The surface this binder covers is made of a helix near the N-terminus of the target, a heme-binding protein from Acetobacteraceae, and the exposed edge of a neighboring β-strand.

Target sequence: MNGQMISYLWGFLENLLKEHQASSCLEILDSVGQRLLFLTCGDILPVSLSLSGRKAYTSYVFRMPSDSVIAGLSNFGHVSLLDAPYCFLPGGDIYQPGSSSPPSLFIGLSTNRPDKDKVFVKDLVSGLADVSSDSTKGSSRNDK

Starting binder, an 82-residue miniprotein: SIEKEVKDVAKSKNNKDITYVADVEEDDDDETVTVTIKAYDNDDDDDGPDMMIERRATRDVVRDFLAEFSKLDDGIIRISFN

Co-folded model of the target and the binder:
Amino acid sequence: MNGQMISYLWGFLENLLKEHQASSCLEILDSVGQRLLFLTCGDILPVSLSLSGRKAYTSYVFRMPSDSVIAGLSNFGHVSLLDAPYCFLPGGDIYQPGSSSPPSLFIGLSTNRPDKDKVFVKDLVSGLADVSSDSTKGSSRNDK
Amino acid sequence: SIEKEVKDVAKSKNNKDITYVADVEEDDDDETVTVTIKAYDNDDDDDGPDMMIERRATRDVVRDFLAEFSKLDDGIIRISFN
């Protein structure tokens, strides 16, 4: 994760607050499930501190968006998973650097607009892909 | 030292409206450090920061982060009045 991706994420959360009045908590895990980045913006609900991490971890463990997991578990008795450290609400997602590459980032976004967390996290991941794919020469020294 | 660099950058962003508090945790013989930066509204009496970032990375990656962080606009904190 480079400085351009972090600037993008900071600006994304700032925009959520300014344009959508959505305070946010963002957790990003690396390929081994360790916290790579944790970012908060605005007056976050205390529950969002817990939910963002659980959403990211759910995406990490199941390798899919956190809200997609329950539909895939119809044959496994998903009730037994309710006590685990998961969150199956929208806001967890994965980032792949390319279509043939394994996921490299696992994302958990929790806002005070939970009905919008799915759209927000999808837009976030889409913008990460655009920043990464257009970094043919990241121009990190553009303030020369 | 990376700790001095992080704290100097945070201090340099301080102004009448916002205080930045930085911390650096180093592993024993490590390749990585953990940097935490919290931004507080100076006239806000709440119990937490208005923005916080925590990152674990190598020292070179932290220096690249500090270059980007020093350029970041604190606009989110300025709009907290609405």

All structures and binding effects here are model predictions, not experimental findings. Each step mutates the binder and is compared with the working design, meaning the best one so far. At the outset, the model cannot place the binder on the target with confidence.

Step 1, E54K+I79V, is predicted to be deleterious. It reverses a charge on the binder's third strand and shortens a hydrophobic loop residue. Neither version docks reliably, so there are no contacts to explain the drop, and the starting sequence stays.

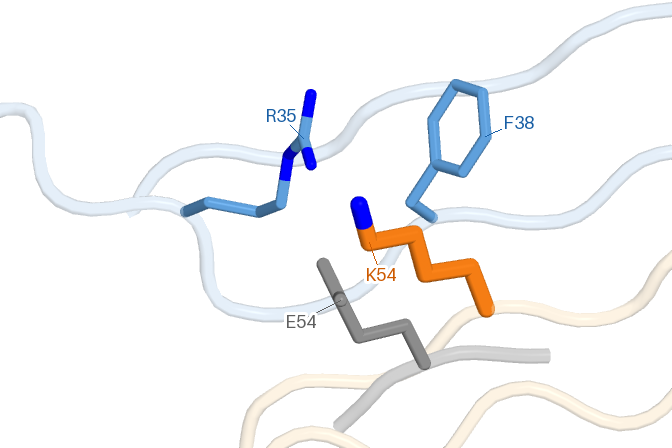
E54K near target R35 and F38, with the old side chain gray, the new one orange and target residues blue. Here and below, any dashes link polar atoms that lie close in one sampled model; the text counts only contacts that most of the models share.

Step 2, L72M, is predicted to be neutral. A branched loop residue becomes a more flexible one of similar size, but the binder still has no settled position. The mutation is set aside.

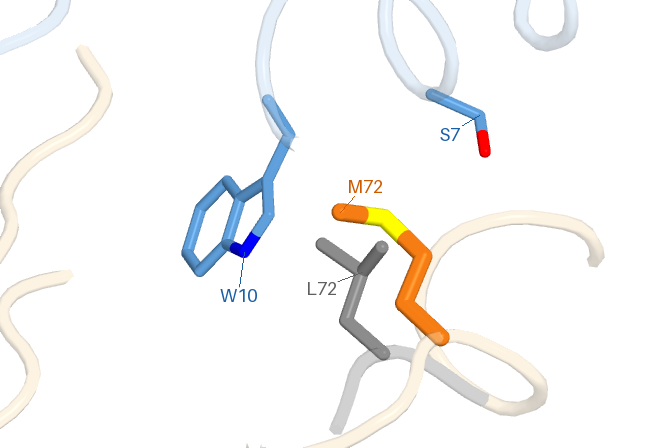
L72M beside target S7 and W10.

With R56E+I79D in step 3, the modelled interface improves, and the pair enters the working design. The binder now docks, with E56 on its third strand just brushing target R35, while D79 makes no consistent contact. Removing a positive charge near an arginine plausibly helps, though the two mutations cannot be separated.

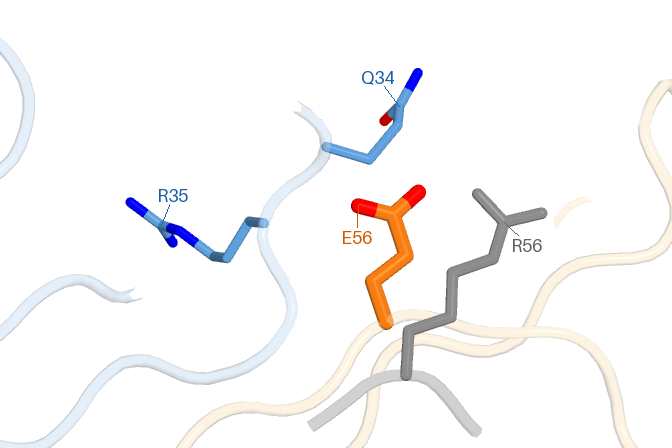
R56E beside target Q34 and R35.

Step 4, I53L+L72M, is predicted to strengthen binding, and both mutations are carried forward. Before and after, strand residue 53 rests on target W10, L37 and L39, and residue 72 on target S7 and W10. The partners are unchanged, so a better fit against this hydrophobic patch is only an inference. L72M did little alone, but that was in an undocked binder, so the credit remains unassigned.

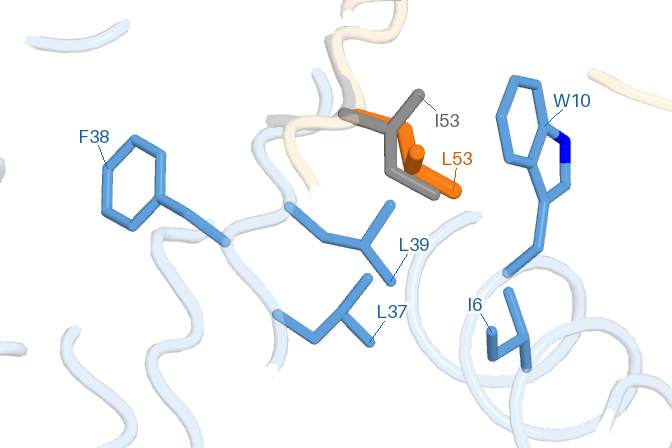
I53L among target I6, W10, L37, F38 and L39.

L53G in step 5 is predicted to weaken binding severely. Leucine bridges target W10 on the helix and L37 and L39 on the strand, whereas the glycine variant has no dependable pose. Deleting the side chain probably leaves a cavity and loosens the binder's strand as well.

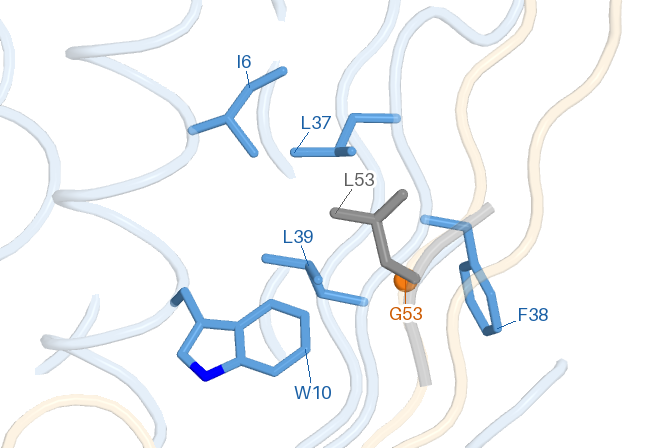
L53G, overlaid on the earlier pose, with target I6, W10, L37, F38 and L39.

Step 6 is M72N, and predicted affinity is lower. Methionine lies against target S7 and W10, but asparagine only grazes S7, and binder F69 also loses its contact with W10. A short, polar amide seems a poor cover for the tryptophan ring, so M72 stays.

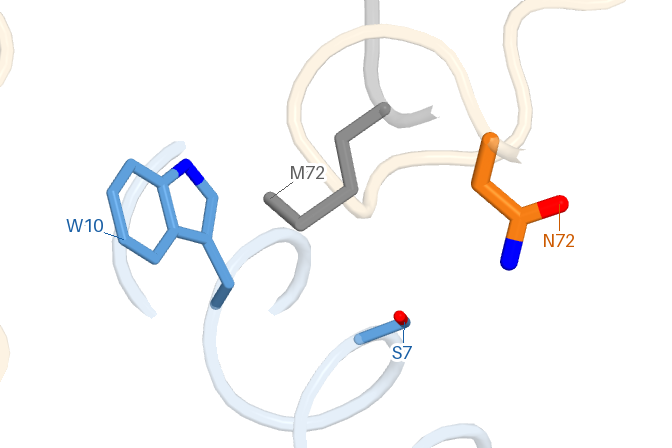
M72N beside target S7 and W10.

With M51S+L53T in step 7, the modelled interface deteriorates sharply. Binder M51 normally nestles against target W10, E14 and C41, and L53 covers the adjoining patch. With both replaced by small hydroxyl-bearing residues, the binder no longer docks convincingly. Lost hydrophobic burial is the likely cause, although either mutation could dominate.

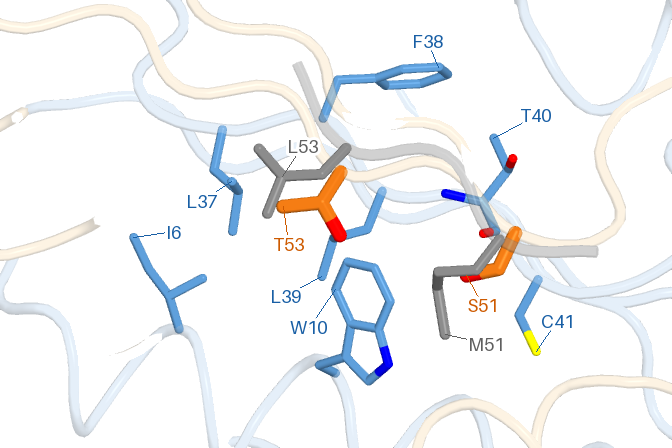
M51S+L53T, overlaid on the earlier pose, with target W10, L37, L39 and C41.

Step 8, L53Y+D79E, is predicted to be strongly deleterious. In the working design, binder D79 now touches target K18 and forms a salt bridge with it, but the variant has no reliable pose. Glutamate preserves the charge, so I suspect the tyrosine, which may be too bulky for leucine's place among target W10, L37 and L39.

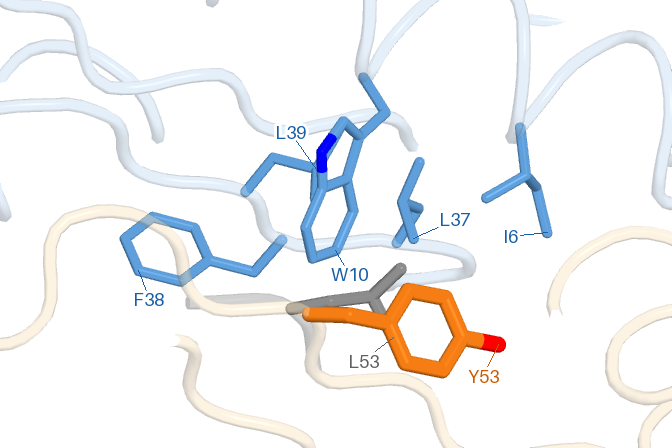
L53Y, overlaid on the earlier pose, with target I6, W10, L37, F38 and L39.

M52S in step 9 leaves predicted affinity about the same and is not adopted. Serine gives up methionine's contact with target F38 but retains the backbone hydrogen bond to target T40. At this strand position, main-chain pairing appears to matter more than side-chain packing.

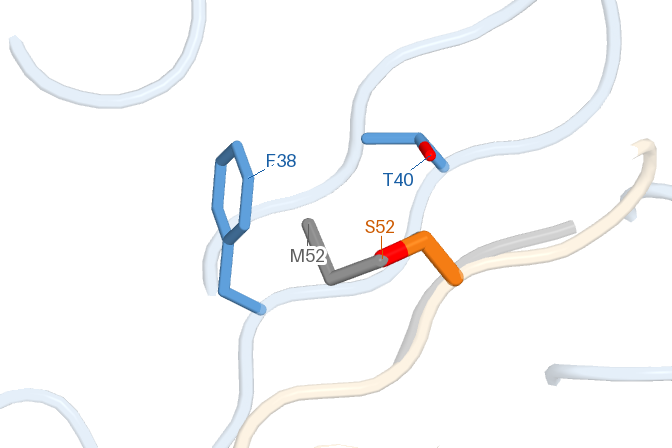
M52S beside target F38 and T40.

For step 10, M51F, predicted affinity is much lower. Methionine's contacts with target W10, E14 and C41 give way to an uncertain pose, even though the replacement is hydrophobic. The site may need a slim chain that can bend where a rigid ring cannot.

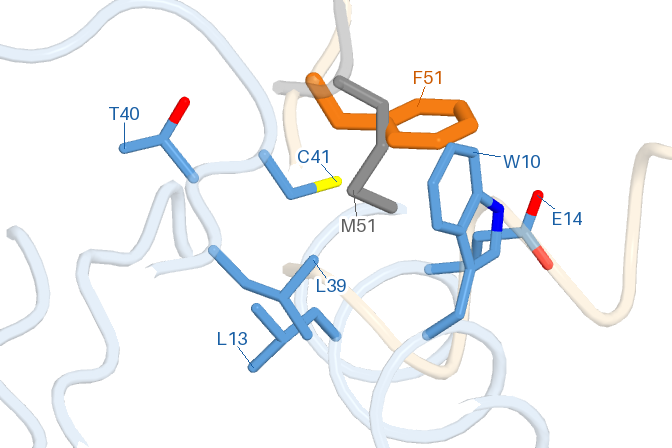
M51F, overlaid on the earlier pose, with target W10, L13, E14, L39 and C41.

Step 11, L53I+D79I, is predicted to weaken binding greatly, and the binder loses its defined position. Both residues revert to their starting identities, removing the acid that pairs with target K18 and reshaping the contact with target W10, L37 and L39. Isoleucine at 53 docked in step 3, so it does not prevent docking in every setting, and the blame cannot be divided.

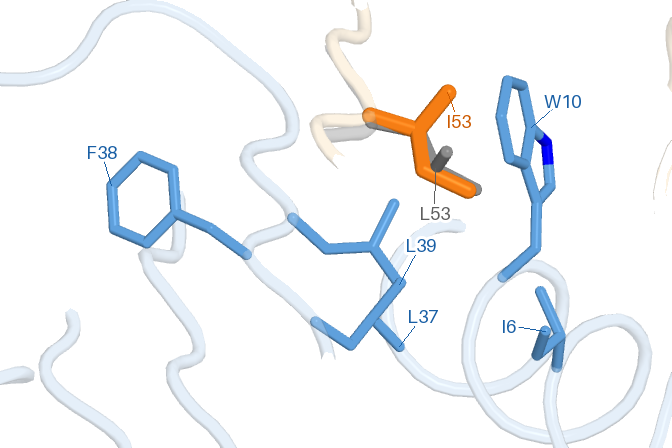
L53I among target I6, W10, L37, F38 and L39.

The modelled interface deteriorates badly with I76Q in step 12. This loop isoleucine leans on target E14 and also hydrogen-bonds to it through the backbone, while the glutamine variant cannot be placed reliably. Glutamine offers the same backbone groups, so the hydrophobic side chain may be what holds the loop in position.

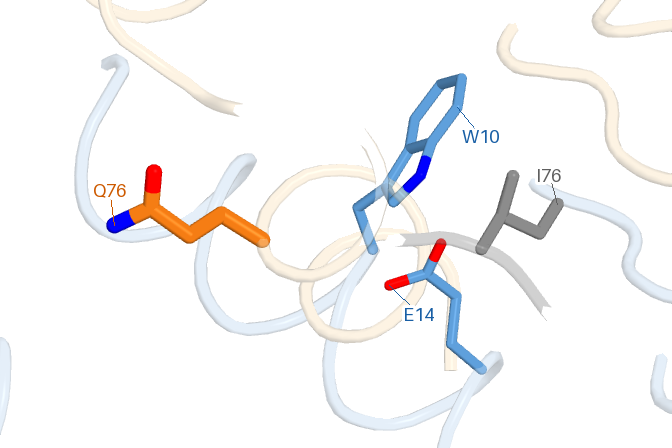
I76Q, overlaid on the earlier pose, with target W10 and E14.

Step 13, E54I+M72L, is predicted to be highly deleterious, leaving no trustworthy pose. Binder E54 forms a salt bridge with target R35 and a backbone hydrogen bond with target F38, and isoleucine cannot supply the charge. Since leucine at 72 has already sat against target S7 and W10 in a docked design, E54I is the likelier cause, though it is not tested alone.

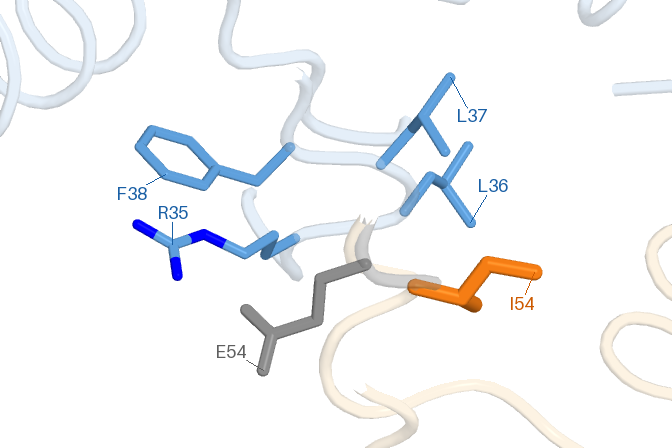
E54I beside target R35, L36, L37 and F38.

In step 14, M52I is predicted to weaken binding drastically. The pose becomes uncertain, and with it methionine's contacts with target F38 and T40. Serine is tolerated here, so lost packing is a poor explanation. Perhaps isoleucine's branch, close to the backbone, crowds the paired strands, but the contacts do not establish that.

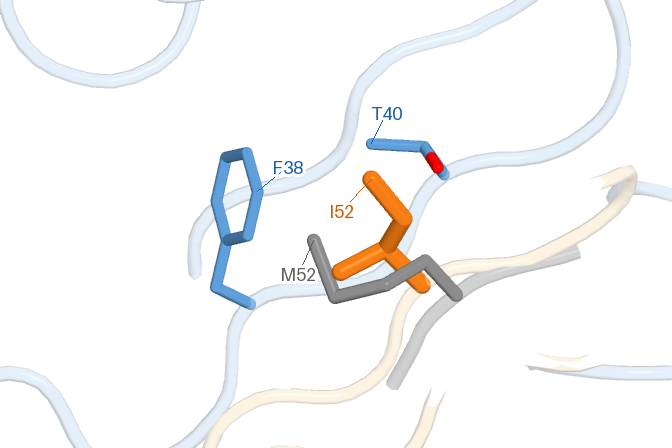
M52I beside target F38 and T40.

Step 15 combines D46N+E68K, and predicted affinity falls steeply. Binder loop residue D46 lies near the like-charged target D43, and E68, on the binder's second helix, touches target G3. Neutralizing D46 should ease repulsion, yet the variant fails to dock with confidence. The charge reversal at 68 may be responsible, but these contacts leave the result unexplained.

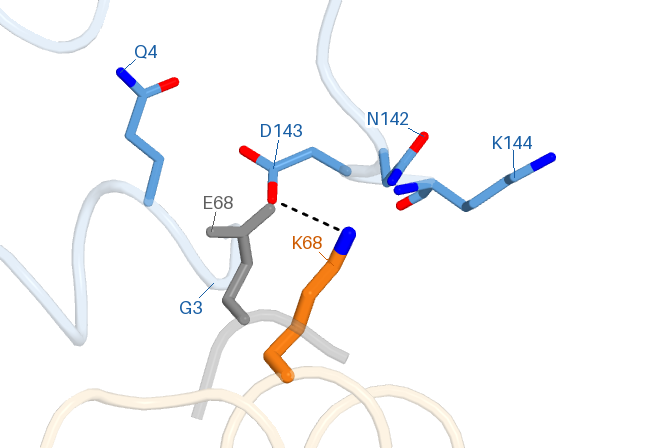
E68K with target G3, Q4, N142, D143 and K144.

Step 16, R55V, is predicted to be strongly beneficial and joins the working design. Arginine touches target I6 and hydrogen-bonds to the backbone of target M1, whereas valine packs against both I6 and L37 of the target. Binder E68 leaves target G3, but binder I37 gains target W10, binder L53 gains target I6, and binder E56 forms a backbone hydrogen bond with target L36. A compact, strand-favoring hydrophobe apparently lets the surfaces close up and extends the strand pairing.

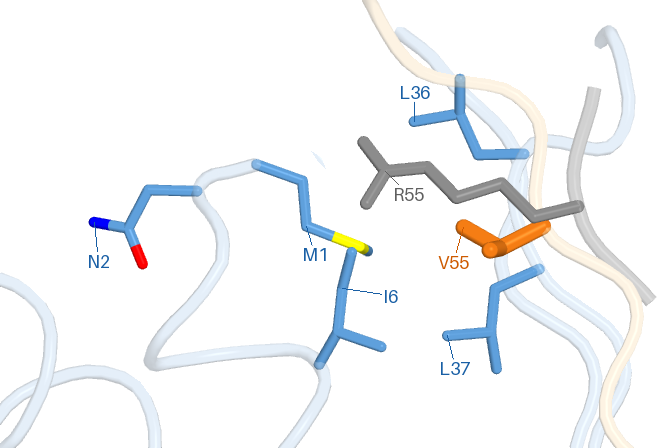
R55V among target M1, N2, I6, L36 and L37.

S80G in step 17 is predicted to be neutral and is not retained. Neither residue at this loop position keeps in contact with the target, which fits the lack of effect.

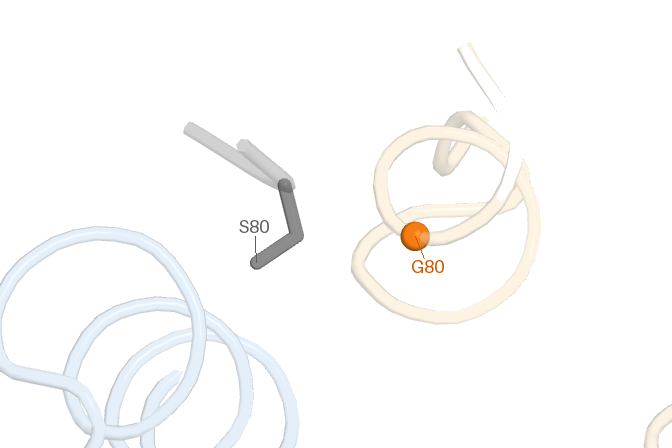
S80G, with the old binder overlaid on the new pose and no target residue close enough to draw.

With L53T+D79Q in step 18, the modelled interface deteriorates markedly, although the binder still docks. Threonine keeps target W10 and L39 but loses target I6 and L37, and binder A39 also comes away from W10. Q79 only skims target K18, and D79 has no lasting contact in the current working design. That points to the smaller, more polar residue at 53, without isolating it.

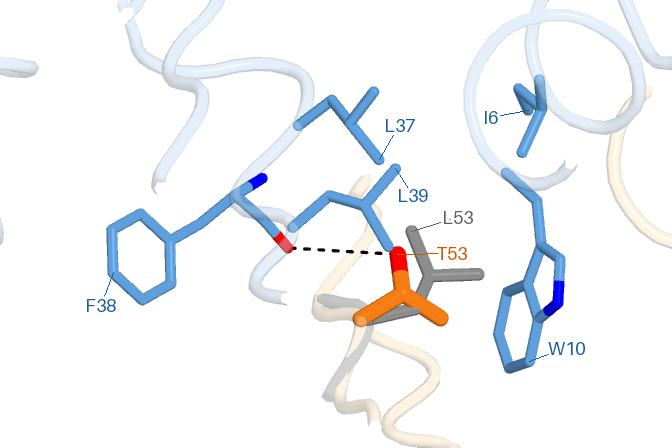
L53T among target I6, W10, L37, F38 and L39.

The best design overall is the one from step 16, carrying I53L+R55V+R56E+L72M+I79D. It has a confidently modelled interface and far higher predicted affinity than the start.

Its sequence: SIEKEVKDVAKSKNNKDITYVADVEEDDDDETVTVTIKAYDNDDDDDGPDMMLEVEATRDVVRDFLAEFSKMDDGIIRDSFN

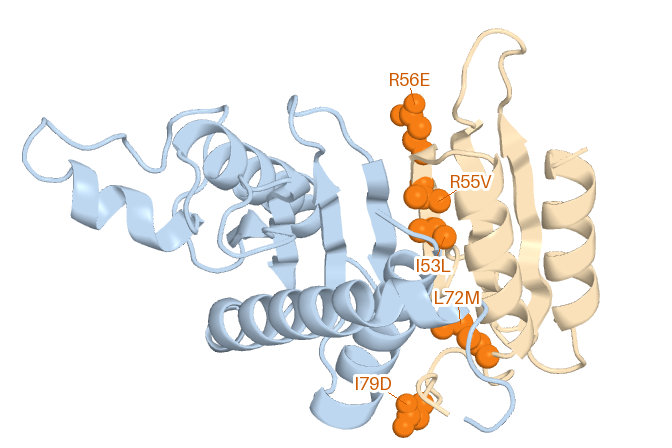
The final complex, with the target pale blue, the binder pale orange and side chains that differ from the start as orange spheres.

The predictions favor a binder that pairs a strand with the target's exposed edge, here through backbone hydrogen bonds from binder D50, M52, E54 and E56 to target G42, T40, F38 and L36, respectively. One face of that strand should fill the hydrophobic patch around target I6, W10, L37 and L39, with a flexible methionine at 51, leucine at 53 and a compact valine at 55. On the other face, glutamate at 54 complements target R35, and 52 accepts methionine or serine.

The target's helix is best covered by mostly nonpolar side chains: binder I37, A39, F69 and M72 surround target W10, while binder V61, F65 and E68 follow the chain's N-terminal stretch. Isoleucine at 76 also looks worth keeping, though it is not among the final contacts. The predictions disfavor phenylalanine at 51, isoleucine at 52, glycine at 53, arginine at 55, asparagine at 72 and glutamine at 76. With less certainty, because they come from paired mutations, they also argue against threonine or tyrosine at 53 and against giving up the negative charge at 54 or 68.